User: The target is the acyl carrier protein of Novosphingobium sp. B1.

Target sequence: MTLPDYITRYLRNPLICPRQDRITDPLATWSDLGMHDGARDLARWEIAMLIEDETGCPMIADDVIEKWETLADVAEAAMWFEGVVV

Starting nanobody, numbered sequentially along the chain: QVQLVESGGGLVQAGGSLRLSCAASGSNFIIYLAGWYRQAPGKQRELVAVIKSDGGTKYADSVEGRSTISSDNAKNTVYLQLSSLKPEDTAVYYCNALLVLLGPPLTLSEYWGQGTQVTVSS

Reply: All structures and outcomes here are model predictions, so experiments might show something different.

User: The first round puts tyrosine in place of Leu33, valine in place of Leu98, phenylalanine in place of Leu106 and threonine in place of Leu108. Between them, these binder leucines touch the target's Leu15, Ala39 and Leu42. What happens?

Reply: The variant comes out far behind in the prediction, so the start remains the reference. No reliable pose emerges. Reshaping so many hydrophobic contacts may spoil the fit, but no single mutation can be blamed.

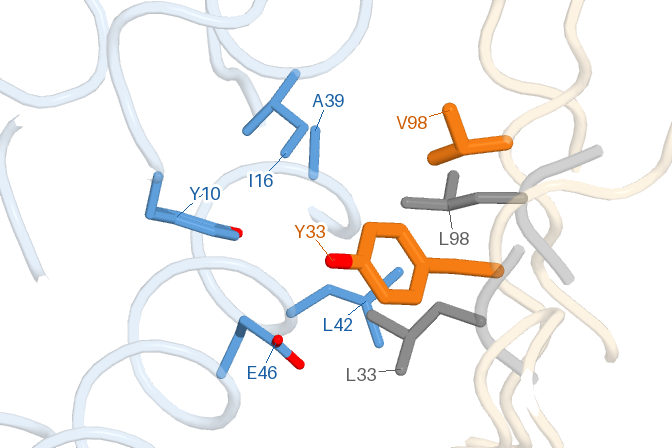
Tyrosine at 33 and valine at 98 near target Ala39, Leu42 and Glu46, with old side chains gray, new ones orange and target residues blue. Only one of the repeated predictions is pictured each time, with dashes for its possible hydrogen bonds; the discussion ignores those that don't recur across predictions.

User: What about arginine in place of Gly56 and asparagine in place of Tyr59, both in CDR2? Gly56 grazes the target's Met49, and Tyr59 its Trp45 and Asp62.

Reply: This pair comes out ahead in the prediction and becomes the reference. Arg56 lies against the target's Met49 and Asp53 and forms salt bridges with Glu52 and Asp53, while Asn59 stays marginal. A positive charge plausibly suits that acidic patch, though the mutations arrive together.

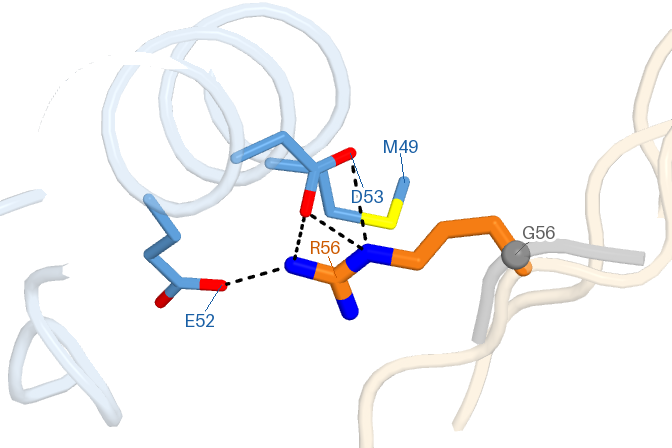
Arginine at 56 with target Met49, Glu52 and Asp53.

User: Next is threonine in place of Arg56, which makes those bridges, and phenylalanine in place of Leu106, which touches the target's Leu15.

Reply: The prediction puts it far behind, without a dependable pose. Threonine cannot form salt bridges, but the bulkier CDR3 residue could also contribute.

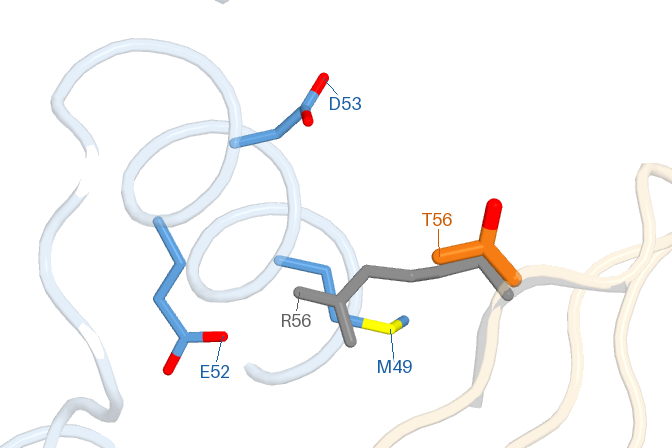
Threonine at 56 with target Met49, Glu52 and Asp53.

User: And leucine in place of Lys58? This CDR2 lysine rests on the target's Trp45 and Met49, pairs with Glu52 and hydrogen-bonds to the Ile60 backbone.

Reply: That mutation alone leaves the design far behind in the prediction, with no trustworthy pose. Leucine offers a hydrophobic surface but lacks the charged tip, which probably anchors this region.

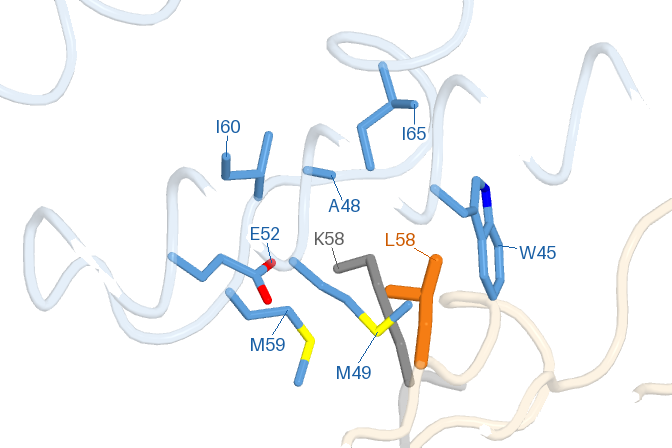
Leucine at 58, overlaid on the earlier pose, with target Trp45, Met49, Glu52 and Ile60.

User: How does glycine in place of Tyr32 fare? The CDR1 tyrosine touches the target's Ile16 and Glu46 and hydrogen-bonds to the latter.

Reply: It comes out behind in the prediction. Gly32 keeps no lasting contact, suggesting that the ring and its hydroxyl do useful work.

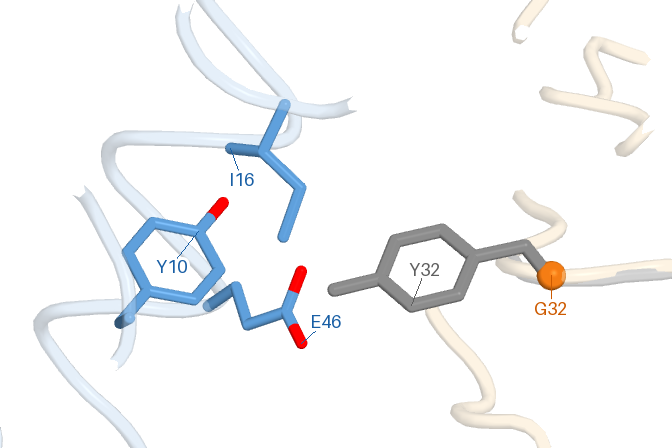
Glycine at 32 with target Tyr10, Ile16 and Glu46.

User: Now take asparagine in place of Arg56, the partner of the target's Glu52 and Asp53, and valine in place of Thr57, which skims its Met49.

Reply: The pair falls behind the reference in the prediction. Asn56 hydrogen-bonds to the target's Asp53, and Val57 remains peripheral. A neutral hydrogen bond seems a poor substitute for the salt bridges.

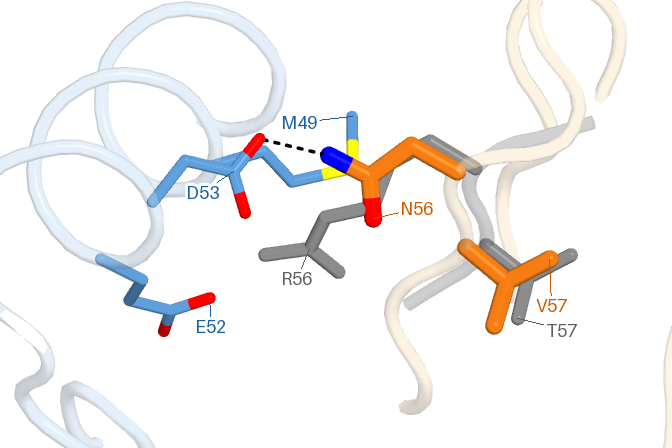
Asparagine at 56 and valine at 57 with target Met49, Glu52 and Asp53.

User: Suppose we have glycine in place of Arg56 and arginine in place of Lys58. Both old residues contact the target's Met49 and Glu52.

Reply: In the prediction, this lands behind. Arg58 preserves the lysine's contacts and adds the target's Met59 and a salt bridge to Asp62, but Gly56 holds nothing steadily. Any gain at 58 apparently fails to cover the loss at 56.

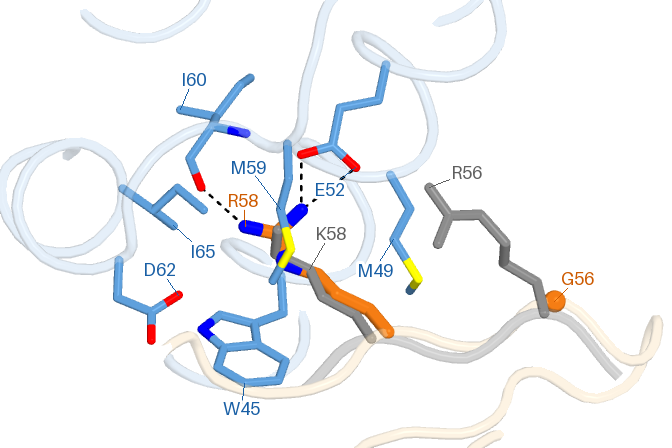
Arginine at 58 and glycine at 56 with target Trp45, Met49, Glu52, Met59 and Asp62.

User: What of lysine in place of Arg56, with its bridges to the target's Glu52 and Asp53?

Reply: It comes out about level in the prediction, and the reference keeps arginine. Lys56 bridges only to Asp53, so a positive charge reaching this patch may matter more than the exact contacts.

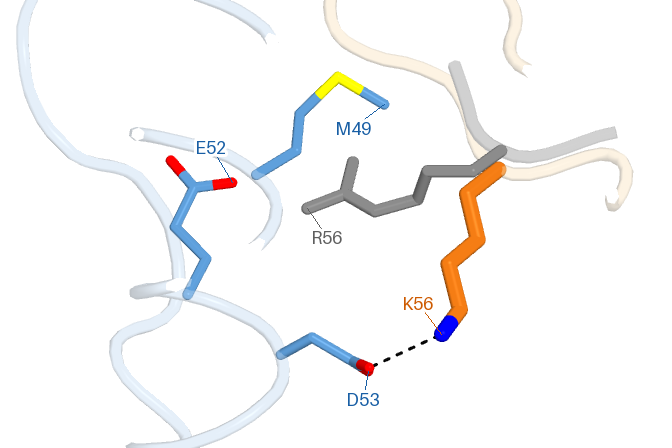
Lysine at 56 with target Met49, Glu52 and Asp53.

User: Another round combines threonine in place of Asn28, glycine in place of Arg56, arginine in place of Lys58 and glycine in place of Ser109. Asn28 has no stable contact, Ser109 brushes the target's His36, and the others bridge to its acidic patch.

Reply: The combination trails in the prediction. Arg58 keeps the bridge to the target's Glu52, Gly56 only grazes Met49, and Thr28 and Gly109 hold nothing. The binder's Val50 also loses target Met49, and its Leu106 loses Leu15. The missing charge at 56 is again a likely contributor.

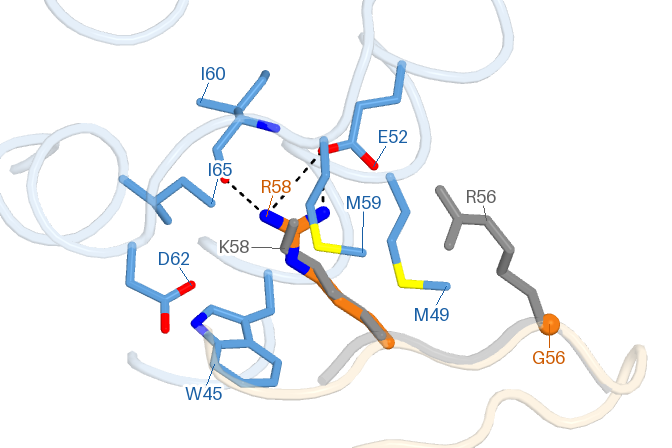
Arginine at 58 and glycine at 56 with target Trp45, Met49, Glu52 and Ile60.

User: What does glutamate in place of Leu106 do? That CDR3 leucine sits against the target's Leu15.

Reply: It comes out ahead in the prediction and is carried into the reference. Glu106 hardly reaches Leu15 and gains no partner, so the contacts do not explain the improvement.

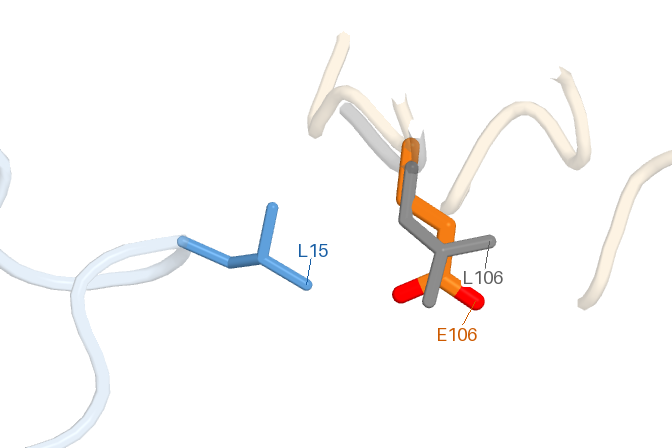
Glutamate at 106 with target Leu15.

User: Then come aspartate in place of Asn28, isoleucine in place of Leu33, tyrosine in place of Asn59 and valine in place of Pro105. Leu33 touches the target's Leu42, Asn59 skims its Trp45 and Asp62, and the others lack steady contacts.

Reply: The prediction places this set ahead, and all four join the reference. Ile33 touches the target's Glu46 as well as Leu42, Tyr59 is marginal, and Asp28 and Val105 stay unengaged. The binder's Arg56 packs less against target Asp53 but keeps the bridge. Isoleucine's branched shape may fit better, though its effect is not isolated.

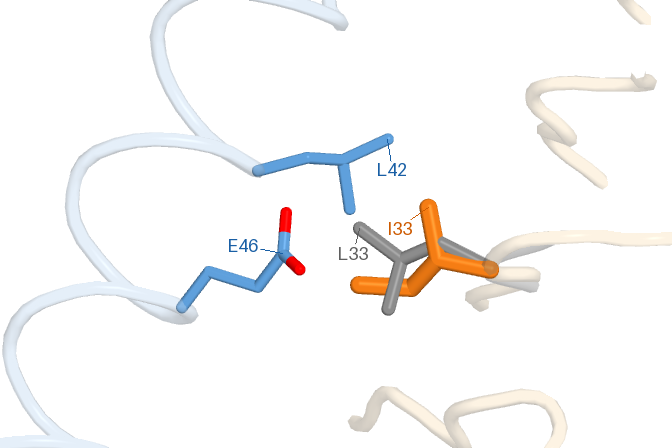
Isoleucine at 33 with target Leu42 and Glu46.

User: Consider serine in place of Ile33, alanine in place of Val50, isoleucine in place of Thr57 and tryptophan in place of Lys58. Ile33 meets the target's Leu42 and Glu46, Val50 and Lys58 cover its Trp45 and Met49, and Thr57 grazes Met49.

Reply: This comes out far behind in the prediction, with no credible pose. Shrinking hydrophobic side chains and replacing the charged lysine with a bulky ring could each do harm.

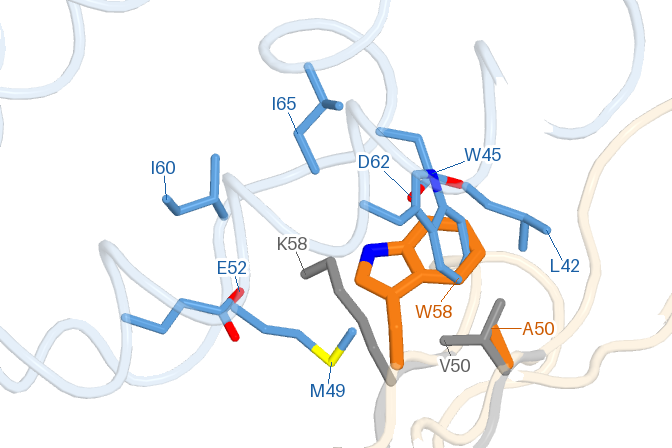
Tryptophan at 58 and alanine at 50, overlaid on the earlier pose, with target Leu42, Trp45, Met49 and Glu52.

User: How about serine in place of Tyr32, tyrosine in place of Ile33, arginine in place of Lys52 and arginine in place of Tyr59? The first three all contact the target's Glu46, Lys52 by a salt bridge, while Tyr59 is peripheral.

Reply: The result is far behind in the prediction. Tyr33 and Arg52 still engage the target's Glu46 but give up Leu42 and Met49, respectively. Ser32 disengages, Arg59 only brushes Trp45, and the binder's Tyr37 and Glu110 lose contacts with target Asp41 and Gly38. Satisfying Glu46 seems insufficient without the surrounding packing.

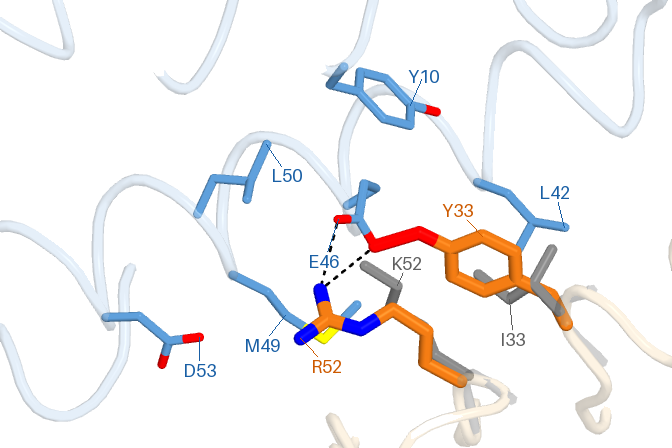
Tyrosine at 33 and arginine at 52 with target Leu42, Glu46 and Met49.

User: And serine in place of Arg56, which now touches the target's Met49 and bridges to Glu52 and Asp53?

Reply: Serine comes out far behind in the prediction. It merely brushes Met49, and the binder's Ile33 and Tyr37 lose packing too. With only one mutation involved, this is the clearest sign that position 56 needs a long, positive side chain.

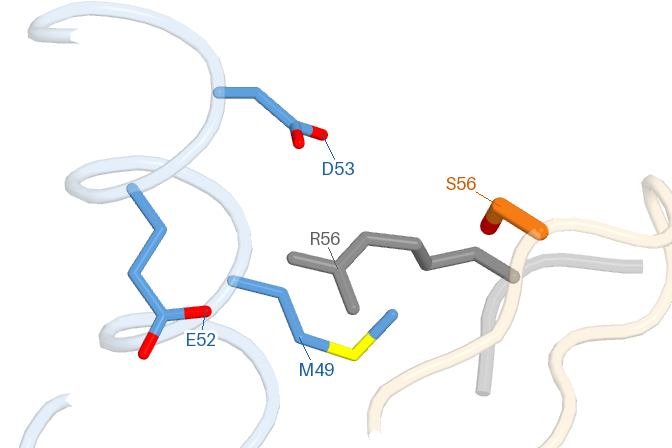
Serine at 56 with target Met49, Glu52 and Asp53.

User: What follows from glutamine in place of Tyr32 and leucine in place of Tyr59? Tyr32 contacts the target's Ile16 and Glu46, and Tyr59 skims its Trp45, Met59 and Asp62.

Reply: The prediction has them behind. Gln32 retains the hydrogen bond to Glu46 without the ring's packing, and Leu59 remains marginal. The hydrogen bond alone is probably not enough.

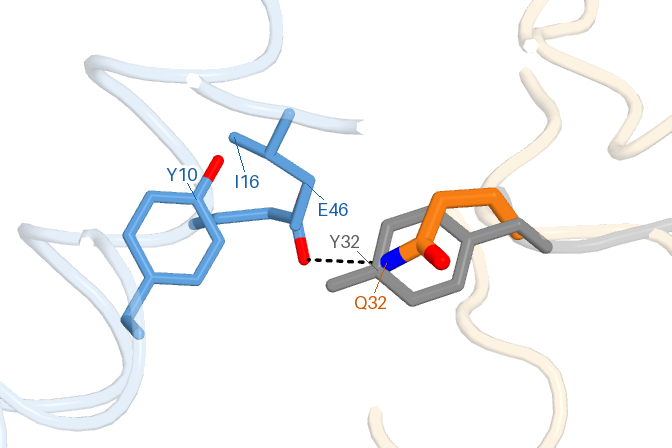
Glutamine at 32 with target Tyr10, Ile16 and Glu46.

User: And leucine in place of Tyr32, the ring against the target's Ile16 and Glu46?

Reply: It ends up far behind in the prediction. Leu32 makes no persistent contact, and the binder's Ile33 loses target Glu46. Hydrophobicity alone apparently cannot replace tyrosine's reach and hydroxyl.

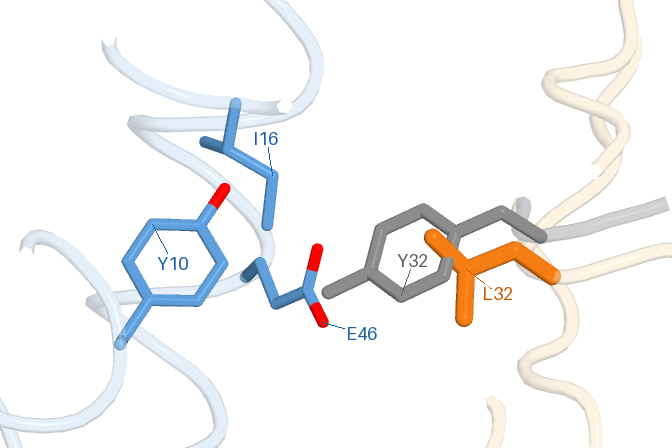
Leucine at 32 with target Tyr10, Ile16 and Glu46.

User: Which design is best overall, and what does this target want?

Reply: The reference from round eleven comes out far ahead of the start in the prediction, with a confidently modelled interface. It carries Asp28, Ile33, Arg56, Val105 and Glu106, with Tyr59 restored.

Final sequence: QVQLVESGGGLVQAGGSLRLSCAASGSDFIIYIAGWYRQAPGKQRELVAVIKSDGRTKYADSVEGRSTISSDNAKNTVYLQLSSLKPEDTAVYYCNALLVLLGPVETLSEYWGQGTQVTVSS

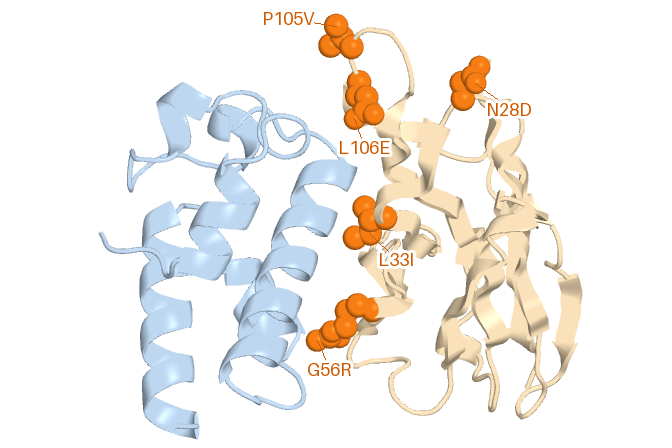
The final complex, with the target pale blue, the binder pale orange and side chains that differ from the start as orange spheres.

The predictions favor a binder that covers the target's Leu42, Trp45 and Met49 while pairing with the acids beside them. Aliphatic residues at binder positions 33, 47, 50 and 98 supply that cover. Lys52 meets the target's Glu46, arginine or lysine at 56 meets Asp53, and Lys58 meets Glu52 and the Ile60 backbone, although the binder's Lys52 is never varied alone. Binder position 32 favors tyrosine, for both packing and hydrogen bonding, while position 106 accepts glutamate.

The predictions argue against neutral residues at 56, hydrophobic replacements for Lys58, and giving up the ring of Tyr32.